# Side-chain changes in a nanobody against a Bacillaceae FeS cluster biogenesis protein

The target is an FeS cluster biogenesis domain-containing protein from Bacillaceae.

Target sequence: MTIKIDQNAFKWFEQEFDTPKPFHIRLYPQYAGFGDKNKGYSLAFSLEAPAIAAEQQEIDGITFFVESNDTWFFDETDVELKLSDISGELFANYIEHN

Starting nanobody, numbered sequentially rather than by an antibody scheme: EVQLVESGGGVVQPGGSLRLSCAASGFTFPIGQMYWYRQAAGIERELIASISYSGLMIYVDSVKGRFTISRDNSENTMYLQMNSLRAEDTGLYYCARRVVDDDGDEDDPLSYKTYWGQGTLVTVSS

A model of the two together, with the target as the first chain:
């Protein structure tokens, strides 16, 4: 799996966290009730350092990463983080890689 | 018309729990990232957590593992479950929603208008 961050989504993350660079953002599944991708789990983001990262992407001092224990949530897909032109909210696009 | 109403604040001891709610009304359709901010005395408001309509969640490090954000889209309500509270969590907790600012430039998705609730006070003291 890979992590793609659209330019507007990246700027959104810069604005959302008022933390001096460099810093790390973990992408991880968290139980939220019901979701579309994996029954009841949704994507969460947190400021924290990697322990055993399976994938990471660094852009301009910010590292986005997925821990190896969380790869089951992304299996068979790449994740693309985007900002909606209509609502201005962050969303995730899961792209099958085959 | 657009309204955000927080509730659930109170006085608790360290280690205690509170559940905050934010009821949203006056929006034409059920979209948008919703936010919890907090403000301690003498400090600027700080983001603590947010959640998108689809359930994407964001936490700052200081609350991760202790606070859980959630939403009920059928009720247009957002929640914040706060566990293992510390004295440092004392403050006024605000619900917020950002919408794209359509004031003359609809092509700028990073230009937002922010709607704020009035806040609910959380006091963590013995």
């Amino acid at each position: 799996m890979t992590i793609k961050i659209d330019q507007n989504a990246f700027k959104w993350f810069e604005q959302e966290f008022d933390t001096p660079k460099p810093f790390h953002i973990r992408l991880y599944p968290q139980y939220a009730g019901f979701g579309d991708k994996n029954k009841g789990y949704s994507l969460a983001f947190s400021l924290e350092a990697p322990a055993i990262a399976a994938e990471q992407q660094e852009i301009d001092g910010i590292t986005f990463f997925v821990e190896s224990n969380d790869t089951w949530f992304f299996d068979e897909t790449d994740v693309e983080l985007k900002l909606s032109d209509i609502s201005g909210e962050l969303f995730a696009n899961y792209i099958e890689h085959n | 018309e657009v309204q955000l109403v927080e509730s659930g604040g109170g006085v608790v001891q360290p280690g205690g729990s509170l559940r905050l709610s934010c009821a949203a009304s006056g929006f034409t359709f059920p979209i948008g990232q919703m936010y919890w901010y907090r403000q301690a005395a003498g400090i600027e408001r700080e983001l603590i957590a947010s959640i998108s309509y689809s359930g994407l969640m964001i936490y700052v490090d200081s609350v991760k593992g202790r606070f859980t954000i959630s939403r009920d889209n059928s009720e247009n309500t957002m929640y914040l479950q706060m566990n293992s509270l510390r004295a440092e969590d004392t403050g006024l907790y605000y619900c917020a929603r950002r919408v794209v600012d359509d004031d003359g430039d609809e092509d700028d998705p990073l230009s937002y208008k922010t709607y704020w609730g009035q806040g609910t006070l959380v006091t963590v003291s013995s």

Every structure and binding effect described here is predicted by computation, not measured.

## 1. Q33T

Q33T, when placed in the starting nanobody, favorably shifts predicted binding. This CDR1 residue gives up packing against target W12, but keeps its backbone hydrogen bond to target E89 and adds a side-chain bond there. The short threonine probably holds its hydroxyl at a suitable distance, although contacts also shift elsewhere. The variant becomes the template, the best design so far, on which the next change is made.

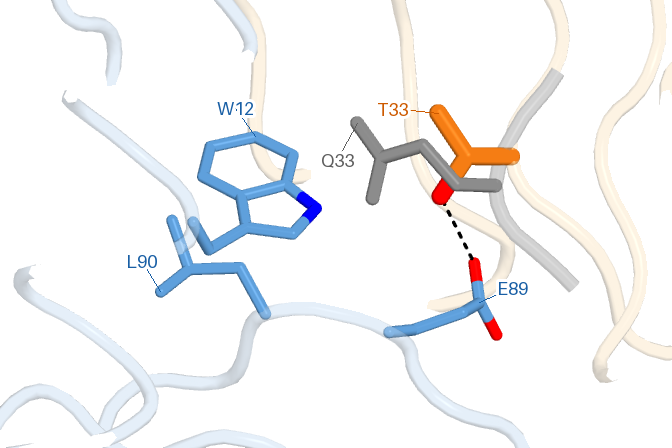
Q33T beside target W12, E89 and L90, with the old side chain gray, the new one orange and target residues blue. Here and below, any dashes link polar atoms that lie close in one sampled model; the description keeps to bonds found in a majority of the models.

## 2. Y112N

Y112N seems to diminish predicted affinity sharply. In CDR3, the tyrosine lies against target W12 and G88 and hydrogen-bonds to the G88 backbone. Asparagine makes no lasting contact, and binder L110 loses target K11 and Q15. The small amide presumably lacks the ring's reach and surface. The template keeps Y112.

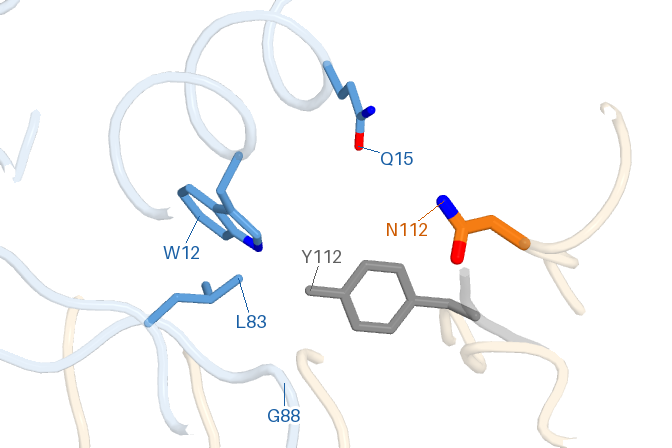
Y112N with target W12, Q15, L83 and G88.

## 3. I58L

Were the binder to take on I58L, the expected result would be an improvement in binding. Both side chains at this CDR2 position touch target W12, E16 and F17, and only isoleucine reaches F45. Binder Y59 meanwhile trades a hydrogen bond to target S46 for one to Q30. Branching farther from the backbone may fit this largely aromatic patch more comfortably. I58L joins Q33T in the template.

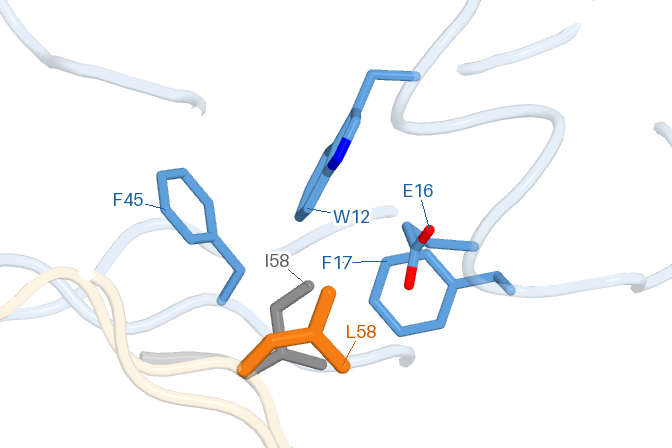
I58L with target W12, E16, F17 and F45.

## 4. R98L

For R98L, predicted binding deteriorates greatly relative to the template. The CDR3 arginine forms a salt bridge with target E16, whereas leucine finds no stable partner, and binder L110 also parts from target L83. Leaving the carboxylate without its countercharge is the likely cost. R98 stays.

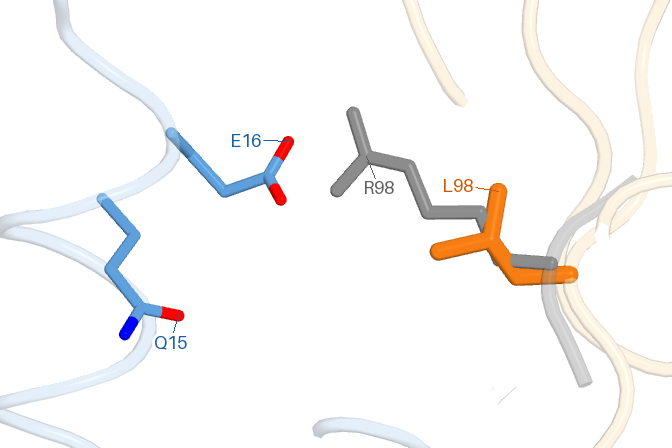
R98L with target Q15 and E16.

## 5. S52V

Placed in the template, S52V unfavorably shifts computed binding. The CDR2 serine only grazes target E89 and L90. Valine rests against E89 and some contacts form elsewhere, but binder framework residue R71 loses target F34. A larger, nonpolar group may be poorly accommodated beside the glutamate. Serine is retained.

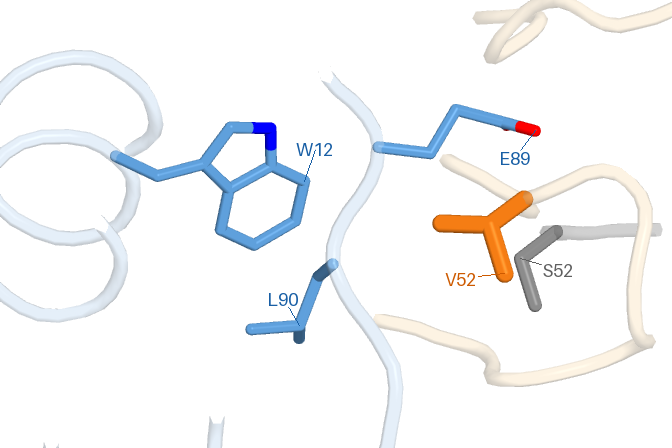
S52V with target W12, E89 and L90.

## 6. M57Q

M57Q appears to diminish modelled affinity. The CDR2 backbone here still pairs with target strand residues L43 and F45, and the side chain still meets Q30 and A44. Packing against target S42 disappears, however, as does the hydrogen bond from binder Y59 to Q30. Flexible, nonpolar methionine probably covers this strand surface better than an amide, and it remains in the template.

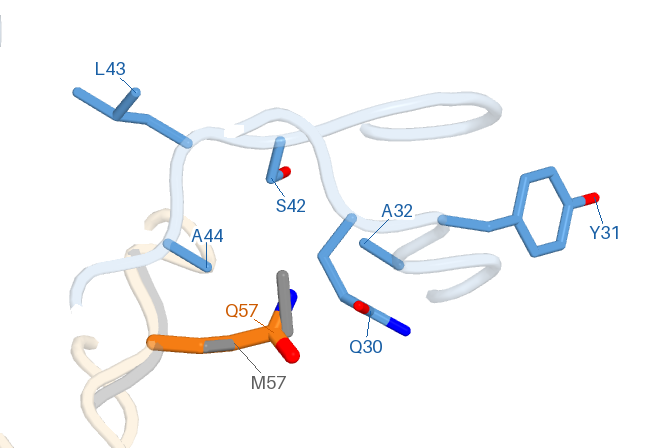
M57Q with target Q30, Y31, A32, S42, L43 and A44.

## 7. Y112I

If the binder took on Y112I, the predicted result would be a loss of binding. Isoleucine preserves neither the packing nor the hydrogen bond at target G88, and binder L110 loses target K11. The penalty is smaller than with asparagine, suggesting that nonpolar bulk has some value but cannot replace a hydroxyl-tipped ring. The change is set aside.

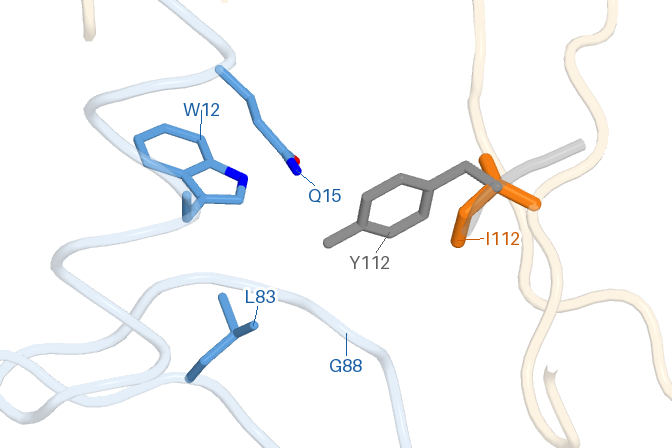
Y112I with target W12, Q15, L83 and G88.

## 8. L110Y

With L110Y, computed binding deteriorates relative to the template. The CDR3 leucine nestles against target helix residues K11 and W12 and strand residue L83. Tyrosine holds none of these contacts, and binder Y112 no longer packs against target G88. The rigid ring may be too large for the site. Leucine stays.

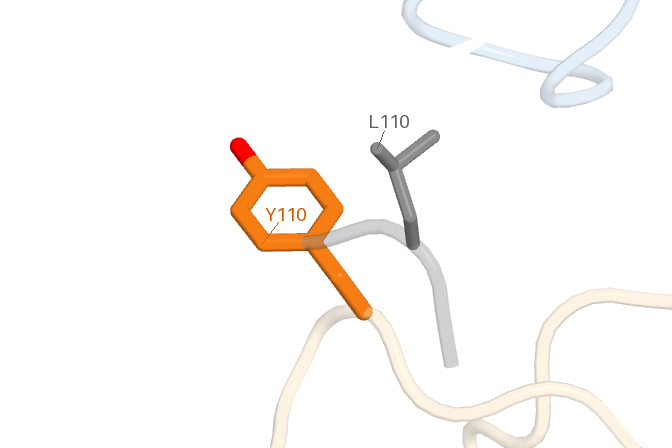
L110Y, with the old binder laid onto the new pose and no target residue close enough to draw.

## 9. Y59N

Y59N, when placed in the template, leaves predicted binding about where it was. Asparagine keeps this CDR2 position's backbone pairing with target F45 and its hydrogen bond to Q30. A new bond to target Y28 may offset the packing lost against Q30 and between binder M57 and target S42. With no clear gain, the template keeps tyrosine.

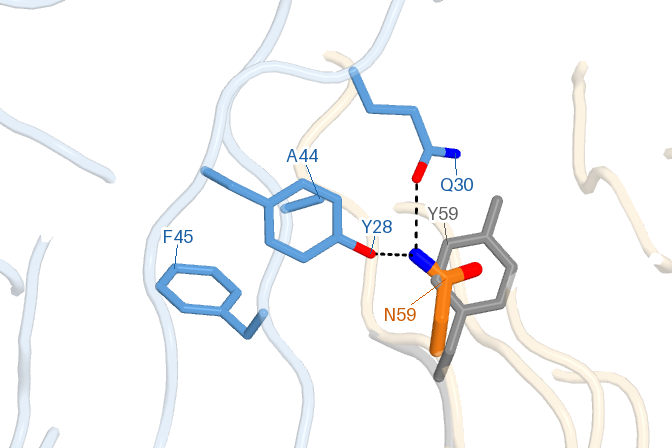
Y59N with target Y28, Q30, A44 and F45.

## 10. T114N

T114N seems to enhance predicted affinity. Neither residue at this CDR3 position is in sustained contact with the target, so direct contacts do not explain the gain. Elsewhere, binder L56 reaches target A92, binder P109 meets target L83, and binder K64 hydrogen-bonds to the backbone of target L47. An indirect effect on loop seating is possible. T114N is carried forward with Q33T/I58L.

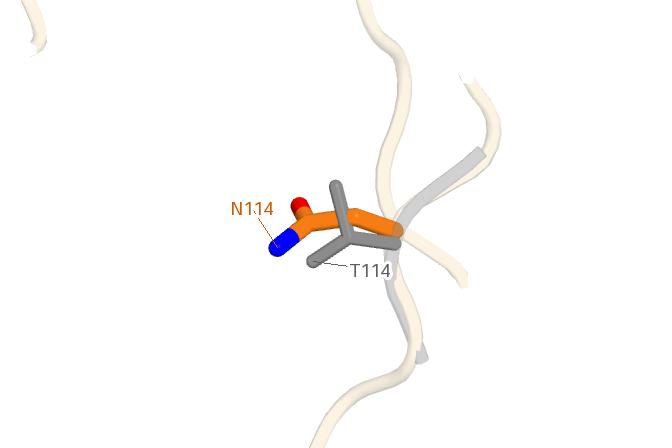
T114N, with no target residue close enough to draw.

## 11. S52R

Were the binder to adopt S52R, the expected result would be a severe loss of binding. In the current template, serine lies against target E89. With arginine the complex cannot be modelled reliably, so its contacts are unknown. Taken with S52V, this suggests a site with little room, even for a charge complementary to E89. S52 remains.

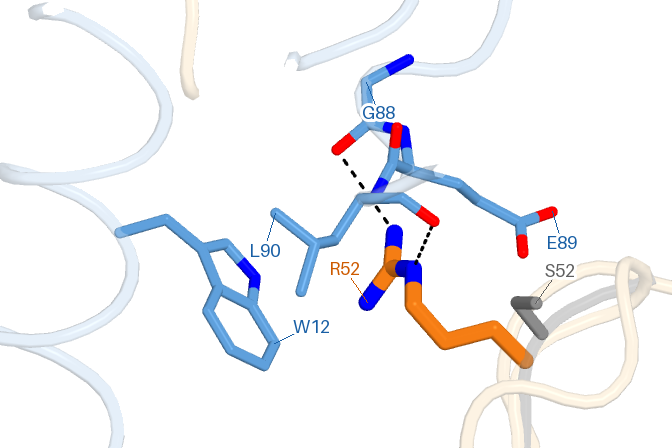
S52R with target W12, G88, E89 and L90.

## 12. V100P

For V100P, modelled binding falls below that of the template. Both residues touch target loop residue S87, but binder P109 loses target L83 and D85, and binder S52 loses target E89. Proline restricts the backbone and removes its amide hydrogen, which may reshape CDR3 while sparing the local contact. Valine is kept.

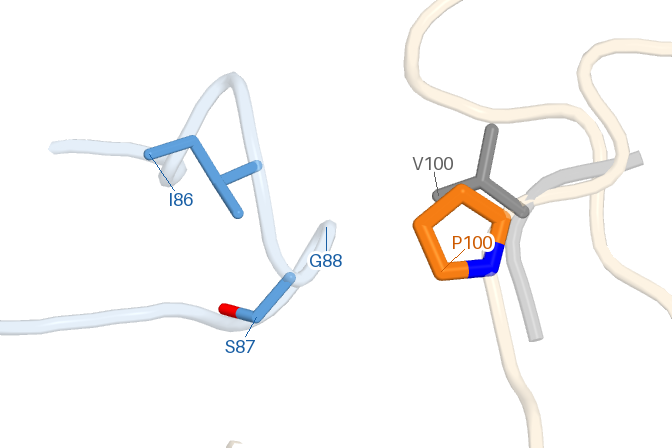
V100P with target I86, S87 and G88.

## 13. L56W

Introduced into the template, L56W shifts predicted binding very unfavorably. The CDR2 leucine sits in a hydrophobic cluster formed by target strand residues L43, F45, L90, F91 and A92. The tryptophan variant yields no dependable bound arrangement. Its indole is plausibly too bulky for a space that leucine already fills. The template is unchanged.

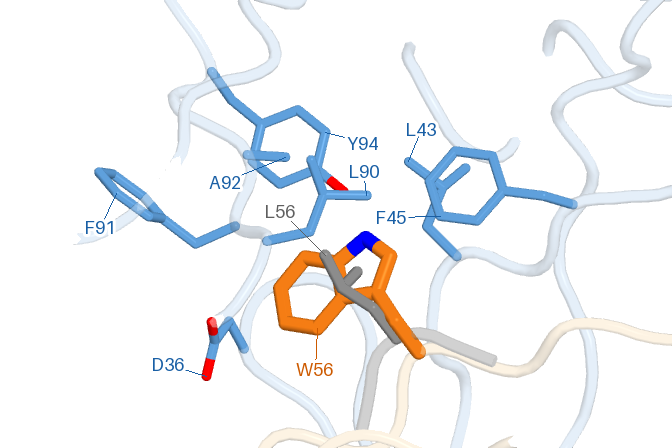
L56W with target D36, L43, F45, L90, F91, A92 and Y94.

## 14. L58K

L58K appears to diminish computed affinity greatly. Leucine packs against target W12, E16 and F17, whereas lysine has no persistent contact and the binder docks differently. Since both leucine and isoleucine engage this patch, the cost of burying a charge probably outweighs any attraction to E16. L58 stays.

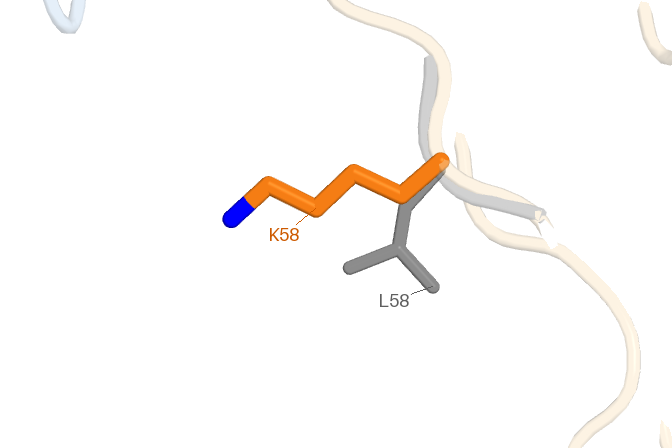
L58K, with the old binder laid onto the new pose and no target residue near enough to show.

## 15. L110R

If the binder acquired L110R, the predicted result would be a large loss of binding. Arginine abandons leucine's contacts with target K11, W12 and L83 and merely brushes Q15. Binder L56, V100 and P109 also lose contacts. A long, positive side chain is likely ill suited to a nonpolar site bordered by a lysine. The change is not kept.

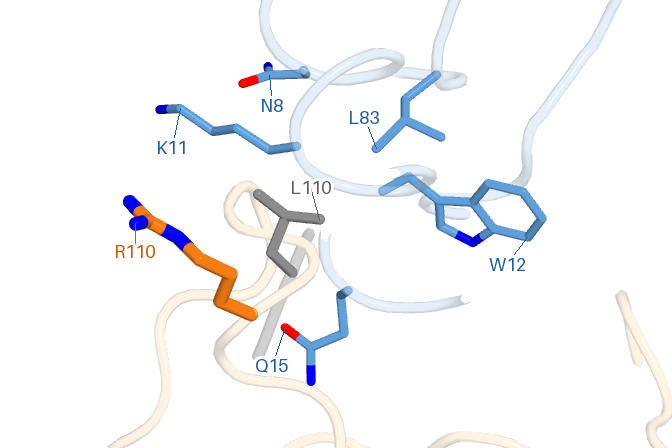
L110R with target N8, K11, W12, Q15 and L83.

## 16. L110V

With L110V, predicted binding deteriorates relative to the template. Valine still touches target L83 but no longer K11 or W12, and binder P109 loses target L83 and D85. Valine seems too short to span strand and helix, so the variants here together point to a need for both leucine's size and its aliphatic character. L110 is retained.

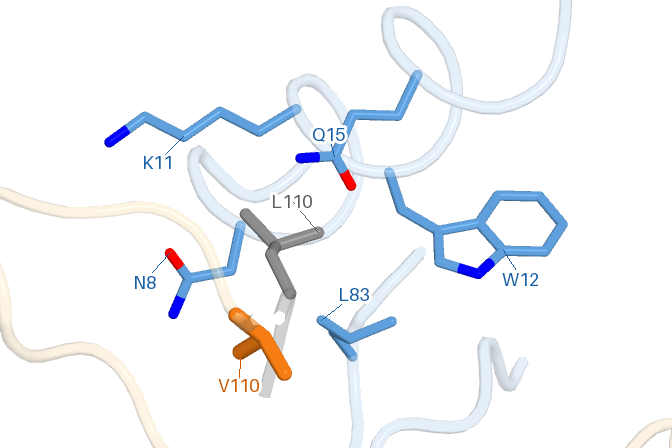
L110V with target N8, K11, W12, Q15 and L83.

## What the target asks of a binder

The best design overall is Q33T/I58L/T114N, predicted to bind far better than the start, with a confidently modelled interface.

Final sequence: EVQLVESGGGVVQPGGSLRLSCAASGFTFPIGTMYWYRQAAGIERELIASISYSGLMLYVDSVKGRFTISRDNSENTMYLQMNSLRAEDTGLYYCARRVVDDDGDEDDPLSYKNYWGQGTLVTVSS

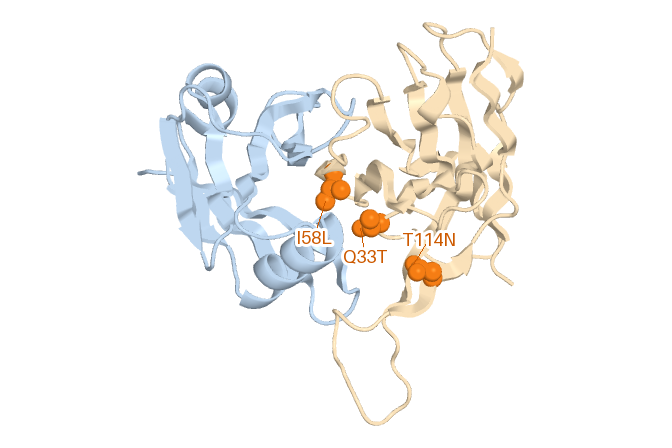
The final complex, with the target pale blue, the binder pale orange and the Q33T/I58L/T114N side chains as orange spheres.

The predictions favor a CDR2 that pairs its backbone with target L43 and F45 through positions 57 and 59, supported by nonpolar side chains of moderate size. Leucine suits position 56 in the hydrophobic cluster, methionine suits 57 along the strand, and leucine suits 58 against target W12 and F17. Position 59 accepts tyrosine or asparagine, both of which hydrogen-bond to target Q30.

Around this core, the models prefer small hydroxyl residues, binder T33 and S52, beside target E89, and binder R98 opposite target E16. In CDR3 they favor L110 to bridge the target's helix and strand. They also favor Y112, although its contacts are not evident in the final model, and N114, whose benefit appears indirect.

The predictions argue against added bulk at binder positions 52 and 56, positive charge at 58 or 110, a ring or a shorter chain at 110, proline at 100, and removal of the charge at 98. A nearby glutamate on the target is not reason enough to introduce a basic residue, because the side chain must also fit its site.